# Design review: a nanobody against ferrous iron transport protein A

The target was ferrous iron transport protein A from Eubacteriales: MNHIGMLSDLGEGQKAIVSAVDYPEESMRRRLQDLGLIKGTEVICIRKSPLGDPVAYQIRGAIIALRVEDSSCIRIMYSEEM

The starting binder was a 118-residue nanobody: QVQLVESGGGLVQAGGSLRLSCAASRSLLDIGLLGWYRQAPGKQRELVADINSPGNAYYADSVKGRFTIARDNAKNTAYLQMNSLKPEDTAVYYCNAMDYLYVVELLWGQGTQVTVSS

Predicted starting complex, target first:
Amino acid sequence: MNHIGMLSDLGEGQKAIVSAVDYPEESMRRRLQDLGLIKGTEVICIRKSPLGDPVAYQIRGAIIALRVEDSSCIRIMYSEEM
Amino acid sequence: QVQLVESGGGLVQAGGSLRLSCAASRSLLDIGLLGWYRQAPGKQRELVADINSPGNAYYADSVKGRFTIARDNAKNTAYLQMNSLKPEDTAVYYCNAMDYLYVVELLWGQGTQVTVSS
Repeated sequence: MNHIGMLSDLGEGQKAIVSAVDYPEESMRRRLQDLGLIKGTEVICIRKSPLGDPVAYQIRGAIIALRVEDSSCIRIMYSEEM
Repeated sequence: QVQLVESGGGLVQAGGSLRLSCAASRSLLDIGLLGWYRQAPGKQRELVADINSPGNAYYADSVKGRFTIARDNAKNTAYLQMNSLKPEDTAVYYCNAMDYLYVVELLWGQGTQVTVSS
């Protein structure tokens, strides 16, 4: 079953598809989109520290470190299999 | 591009101490997270300790109370002080860093071998 959530909810090793970028500030929204955070892009959470911030994601073959305040503005769809 | 060089490993008797160093090619003030990992033969690489920019630290349960992570921004160097070493601490130790909002390859250097004899 597919779940809708935020990129910040994605666990280490999990994959998801970006569904929207709801970042309110336009220049940062454009920067995130230029890094490949656009609808339909697959993302993988590569490294998530127990300290929480930052988190590394793989996006179109590049690894990008995001803060939770940024990744909580990126909507995703993923399959949760426990 | 950030380059990280690990050093300070070696052979040590159980109960002894070692101090690992991770020298960075650029200022650590801008690096959001520095971490030490280790990998023993036939095992998965595991996180040993992290330290973030404000100085908060995390330690794996297996090393709490024995290991201390620190950063020295003036020397662009991070340290892992390892006390009360045990044979199960034997591994190759790796340093890693992440920058906010930059395209970063997670670089794993050669690592530094730590061998603890009983």

The target site centred on strand residues I46, R47, V55, A56 and A62 to L66, most of them nonpolar. Loops contributed S49, P50, L51, D53, P54 and R67, and helices added M28, R31, L32, L35 and D70.

All structures and binding outcomes described here were computed, not measured. Numbering is sequential along each chain and follows no antibody scheme. Each trial modified the parent, meaning the best design up to that point. The first parent was the starting nanobody, which could not be placed reliably on the target.

## 1. Y58->H + N96->D

The verdict on Y58->H + N96->D was reduced predicted binding. The replacements put a smaller, more polar ring in CDR2 and an acid at the base of CDR3. Neither parent nor variant had a dependable pose, so no contact could explain the loss.

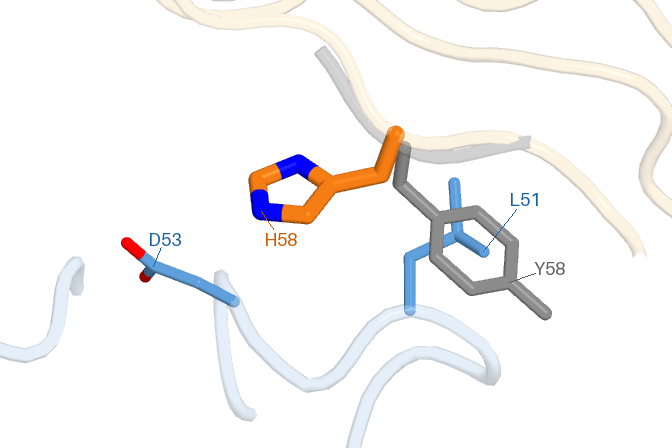
Y58->H near target L51 and D53, with the parent overlaid on the new pose; close-ups show the old side chain in gray, the new one in orange and target residues in blue. These views use one predicted model apiece and draw its polar contacts as dashes; a bond that most other predictions lack is treated as absent in the text.

## 2. N52->T + Y102->S + V103->P + V104->N

With N52->T + Y102->S + V103->P + V104->N in place, the target was predicted to be engaged worse than by the parent. CDR2 gained a branched hydroxyl side chain, while CDR3 traded an aromatic ring and two valines for polar groups and a backbone-restricting proline. The binding geometry remained unresolved, and the parent was kept.

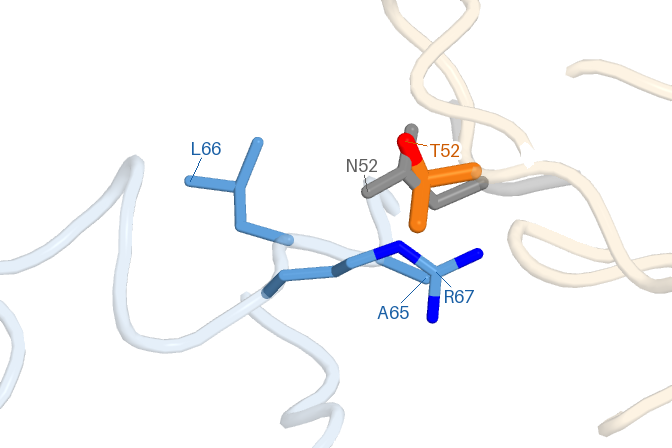
N52->T near target A65, L66 and R67, with the parent overlaid on the new pose.

## 3. L33->F + Y58->L

Introducing L33->F + Y58->L gave looser predicted binding. CDR1 acquired an aromatic ring as CDR2 lost one, along with its hydroxyl. Without a trustworthy placement, the cost could not be assigned to either loop.

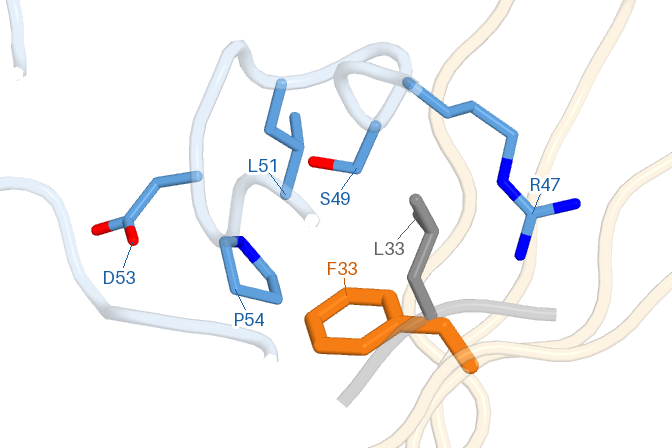
L33->F with target R47, S49, L51, D53 and P54.

## 4. D50->F + Y58->F + D99->K + V103->P

The computed verdict on D50->F + Y58->F + D99->K + V103->P was reduced binding. CDR2 became more hydrophobic, and CDR3 took a charge reversal and a proline. The more positive binder still found no settled position on the target.

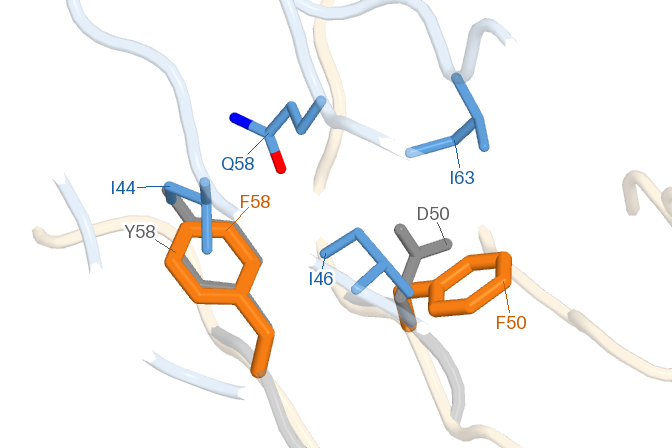
D50->F + Y58->F near target I44, I46, Q58 and I63, with the parent overlaid on the new pose.

## 5. L33->K + Y58->R + D99->L + L101->W

With L33->K + Y58->R + D99->L + L101->W in place, modelled engagement was poorer than the parent's. This set added positive charge to CDR1 and CDR2 and nonpolar bulk to CDR3. Where those groups met the target was uncertain, and none was retained.

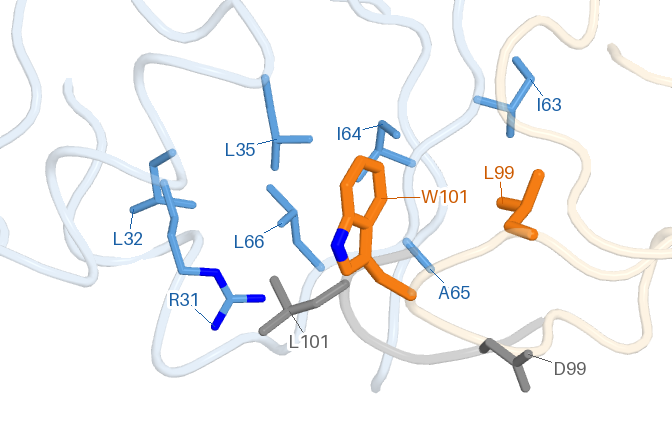
L101->W + D99->L with target R31, L32, L35 and I63 to L66.

## 6. L33->F + N52->D + D99->T + L101->F

Introducing L33->F + N52->D + D99->T + L101->F loosened predicted binding. Two leucines became flat, rigid phenylalanines, and a negative charge effectively moved from CDR3 to CDR2. There were no reliable contacts to account for the result.

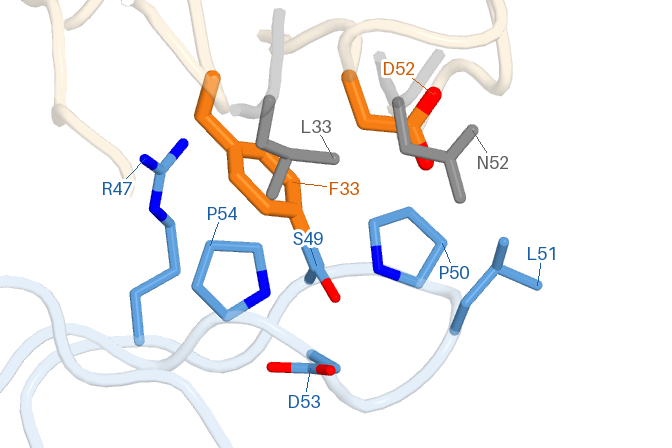
L33->F + N52->D with target R47, S49, P50, L51, D53 and P54.

## 7. Y58->E + L106->V

For Y58->E + L106->V, the verdict was weaker predicted binding. An acid replaced the CDR2 tyrosine, and a CDR3 side chain was shortened. Every variant lacking binder Y58 had now fared worse, but each carried other replacements, so the tyrosine's own value remained unproven.

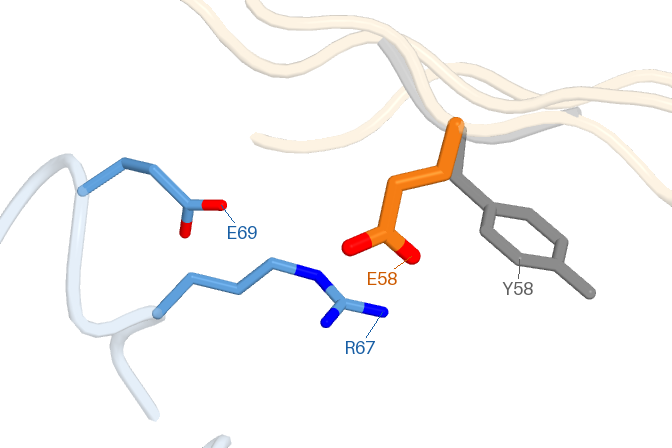
Y58->E near target R67 and E69, with the parent overlaid on the new pose.

## 8. G32->A + Y100->F

With G32->A + Y100->F in place, the binder was expected to engage the target less well than the parent. The chemical changes were small: a methyl added in CDR1 and a hydroxyl removed in CDR3. The pose was too uncertain to show which mattered.

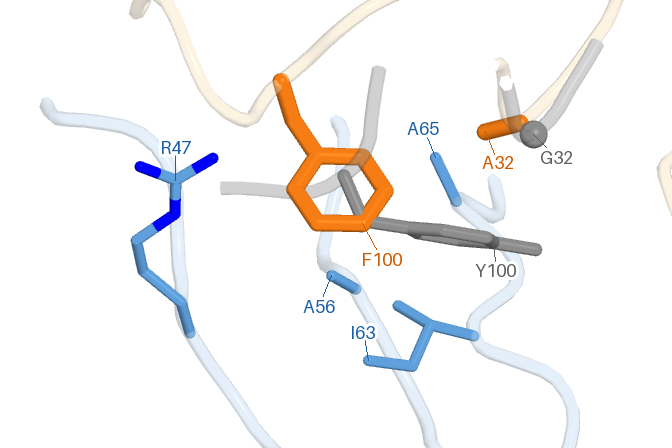
Y100->F + G32->A near target R47, A56, I63 and A65, with the parent overlaid on the new pose.

## 9. D50->L + Y102->M

Introducing D50->L + Y102->M left predicted binding about steady. Nonpolar side chains replaced a CDR2 acid and a CDR3 tyrosine. The pair was tolerated but produced no well-defined complex, and the parent stayed.

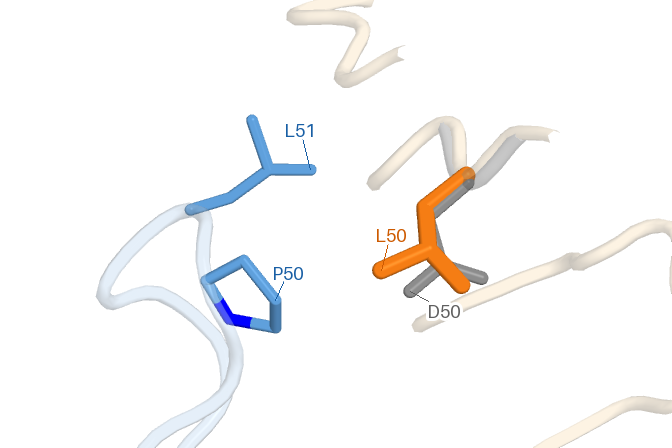
D50->L near target P50 and L51, with the parent overlaid on the new pose.

## 10. G35->S + N52->V

The verdict on G35->S + N52->V was a fall in computed binding. A small polar side chain appeared at the end of CDR1, and a CDR2 amide gave way to a branched hydrocarbon. With the binder's placement still in doubt, the cause was unclear.

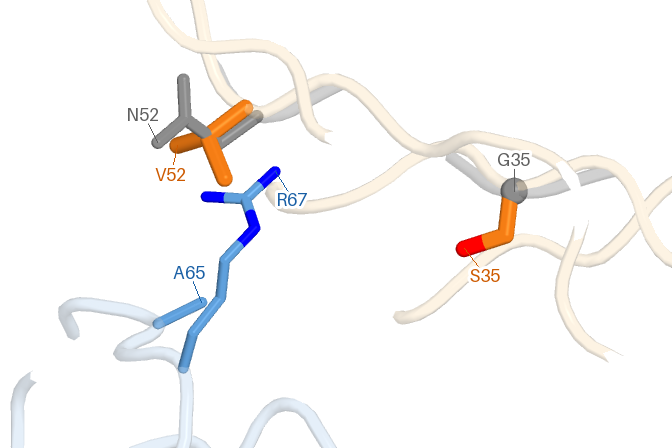
N52->V + G35->S near target A65 and R67, with the parent overlaid on the new pose.

## 11. M98->W + V103->M

With M98->W + V103->M in place, predicted engagement fell below the parent's. Both replacements enlarged hydrophobic CDR3 side chains, yet the extra surface did not establish a credible pose. The starting nanobody remained the parent.

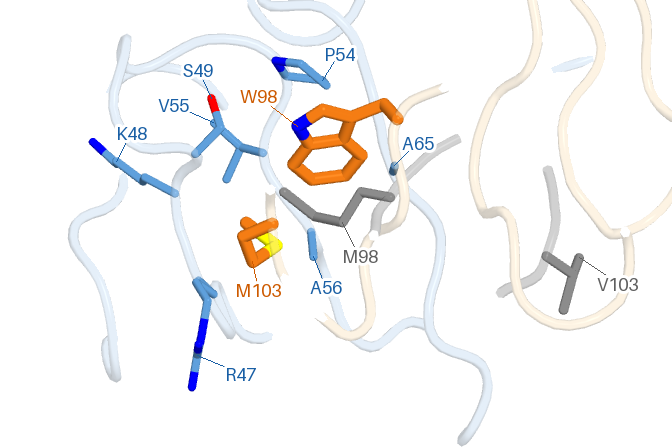
M98->W + V103->M with target R47, K48, S49, P54, V55, A56 and A65.

## 12. G32->L + S53->D + P54->R + Y102->S

Introducing G32->L + S53->D + P54->R + Y102->S gave tighter predicted binding, and all four replacements were carried forward. Unlike its parent, this variant had a well-defined pose. In CDR1, binder L32 rested against target P54 and R67, supplying nonpolar surface that glycine lacked. In CDR2, binder D53 formed a salt bridge with target R67.

Binder R54 only grazed target D53, and binder S102 in CDR3 brushed target I63, I64 and A65. The leucine and aspartate therefore seemed the likelier contributors, since an arginine offers both a hydrocarbon stem for packing and a charged tip for pairing. No replacement was tested alone, however, and removing a glycine and a proline could also have reshaped the loops.

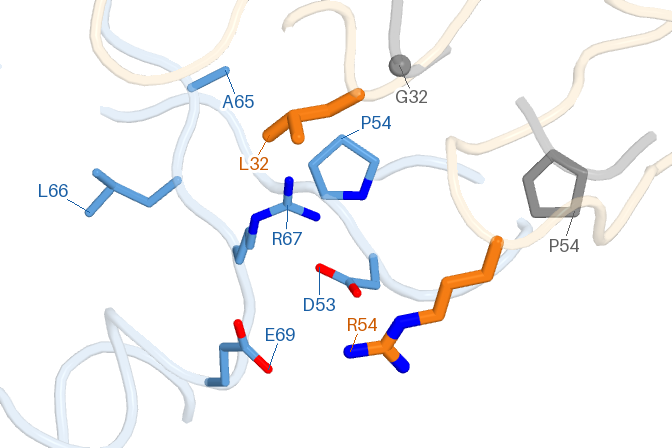
G32->L + P54->R with target D53, P54, A65, L66, R67 and E69.

## 13. N52->D + Y100->R + L101->F + V103->Y

The verdict on N52->D + Y100->R + L101->F + V103->Y was reduced predicted binding, and the parent was kept. In that parent, binder N52 lay against target L51. Binder Y100 packed with target R67 and D70 and hydrogen-bonded to the latter. Binder L101 nestled among target M28, R31 and L35 while making a main-chain hydrogen bond with target A65, and binder V103 skimmed target A62 to I64.

The variant could no longer be placed reliably. Arginine at binder position 100 may have been repelled by target R67, phenylalanine may have fitted the helical patch poorly, or an acid may have been unwelcome beside target L51. The trial could not separate these possibilities.

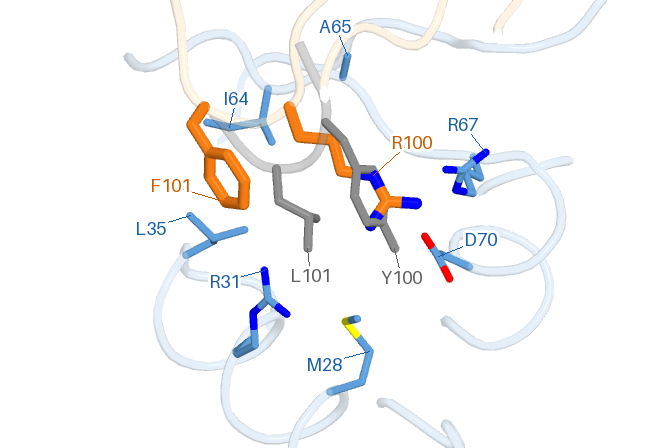
L101->F + Y100->R near target M28, R31, L35, I64, A65, R67 and D70, with the variant overlaid on the parent's pose.

## 14. N56->R + E105->G

With N56->R + E105->G in place, the target was predicted to be engaged far better than by the parent, and both replacements were kept. Binder position 56 in CDR2 made only glancing contact with target L51 before and after. In CDR3, binder E105 had lacked a steady partner, whereas G105 formed a backbone-to-backbone hydrogen bond with target I63.

Binder V104 gave up its own backbone bond to target I63 and its packing against target I63 and I64. Meanwhile, binder M98 gained contact with target V55, and binder Y100 with target L66. A plausible reading was that glycine's flexibility let CDR3 reseat along the target strand, although the pair's added net positive charge could also have contributed.

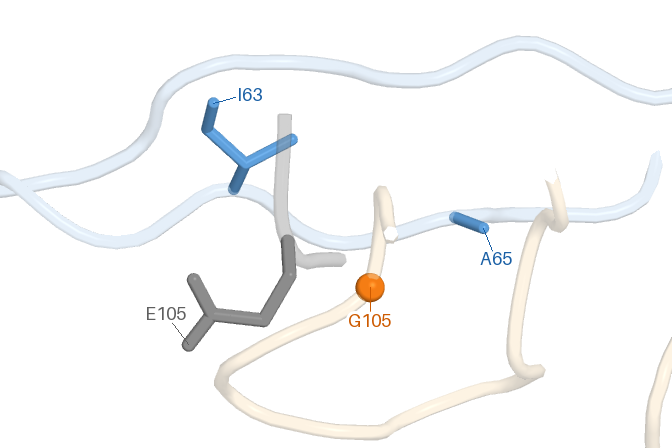
E105->G near target I63 and A65, with the parent overlaid on the new pose.

## 15. L33->I + V104->D

Introducing L33->I + V104->D held modelled binding roughly steady, so neither was adopted. In CDR1, binder L33 had touched target S49 and P54, while isoleucine kept only the proline contact. Binder position 104 hardly reached target I63 as either valine or aspartate. Its tolerance of a charge suggested that it now lay at the margin of the interface.

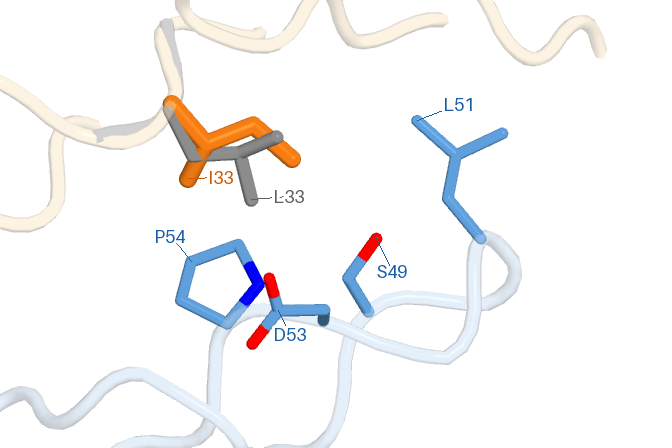
L33->I with target S49, L51, D53 and P54.

## 16. L32->H + G105->W

The verdict on L32->H + G105->W was greatly reduced predicted binding, and the variant was dropped. In the parent, binder L32 had packed against target P54, A65 and R67, and binder G105 had bonded to the backbone of target I63. No dependable pose survived the replacements.

Histidine was probably a poorer match than leucine for the proline and alanine surface, and tryptophan may have crowded the strand or prevented a backbone shape that glycine allowed. Either or both could have caused the loss.

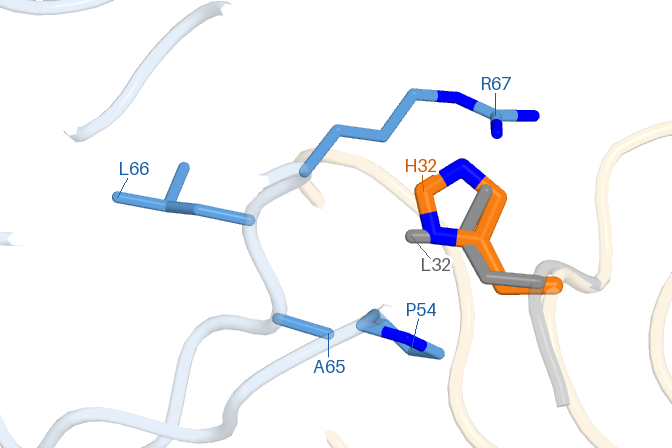
L32->H with target P54, A65, L66 and R67.

## 17. D53->F + D99->I

With D53->F + D99->I in place, computed engagement was better than the parent's, and both replacements were retained. Binder D53 had made a salt bridge with target R67, whereas F53 packed across target D53, P54 and R67. Binder position 99 in CDR3 stayed in marginal contact with target A65. Elsewhere, binder D50 gained packing with target P50, while binder N52 and Y58 lost theirs with target L51.

An aromatic face suits both proline rings and arginine side chains, so broader packing may have outweighed the lost ion pair. Removing an acid near target D53 may also have eased repulsion. The share due to binder I99 was not isolated.

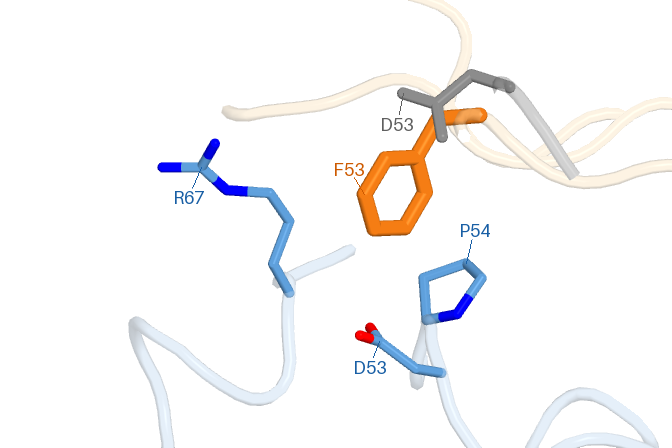
D53->F with target D53, P54 and R67.

## The resulting design

The best design overall came from trial 17: QVQLVESGGGLVQAGGSLRLSCAASRSLLDILLLGWYRQAPGKQRELVADINFRGRAYYADSVKGRFTIARDNAKNTAYLQMNSLKPEDTAVYYCNAMIYLSVVGLLWGQGTQVTVSS

It carried G32->L + S53->F + P54->R + N56->R + D99->I + Y102->S + E105->G. Its interface was modelled with confidence, and its predicted binding was far better than the starting nanobody's.

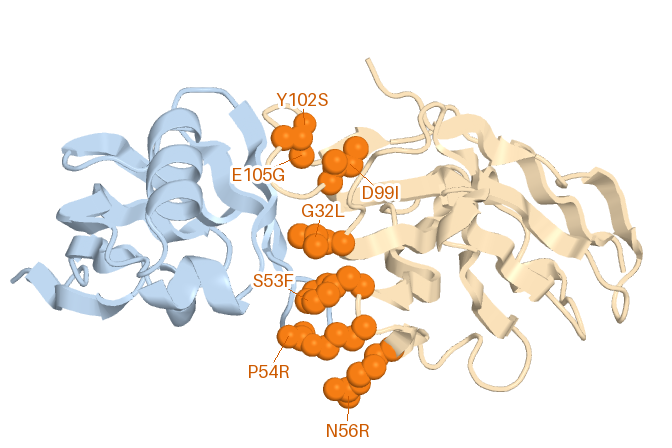
The whole final complex, with the target in pale blue, the binder in pale orange and side chains that differ from the start as orange spheres.

## What the target wants from a binder

The predictions favored nonpolar cover over target P54 and R67, supplied by leucine at binder position 32 and phenylalanine at 53, with leucine or isoleucine at 33. Around that patch, binder R54 formed a salt bridge with target D53, binder R56 lay against target L51, and binder L47, D50 and Y58 gathered on target P50.

In CDR3, they favored glycine at 105, paired with the backbone of target I63, and hydrophobic neighbours, with binder V103 on target I64 and binder L106 on target I63. The binder's flexible M98 spanned target R47, P54 to A56 and A65, and its framework W108 also met target R47. Binder Y100 offered a ring to target L66 and R67 and a hydrogen bond to target D70, while the binder's aliphatic L101 covered target M28 and L35.

The predictions argued against combining a polar residue at binder position 32 with bulk at 105, and every set that replaced binder N52, Y58, M98, Y100 or L101 fared worse. Binder position 104 appeared more forgiving once G105 was present. Because all replacements came in groups, these preferences for individual positions remained inferences.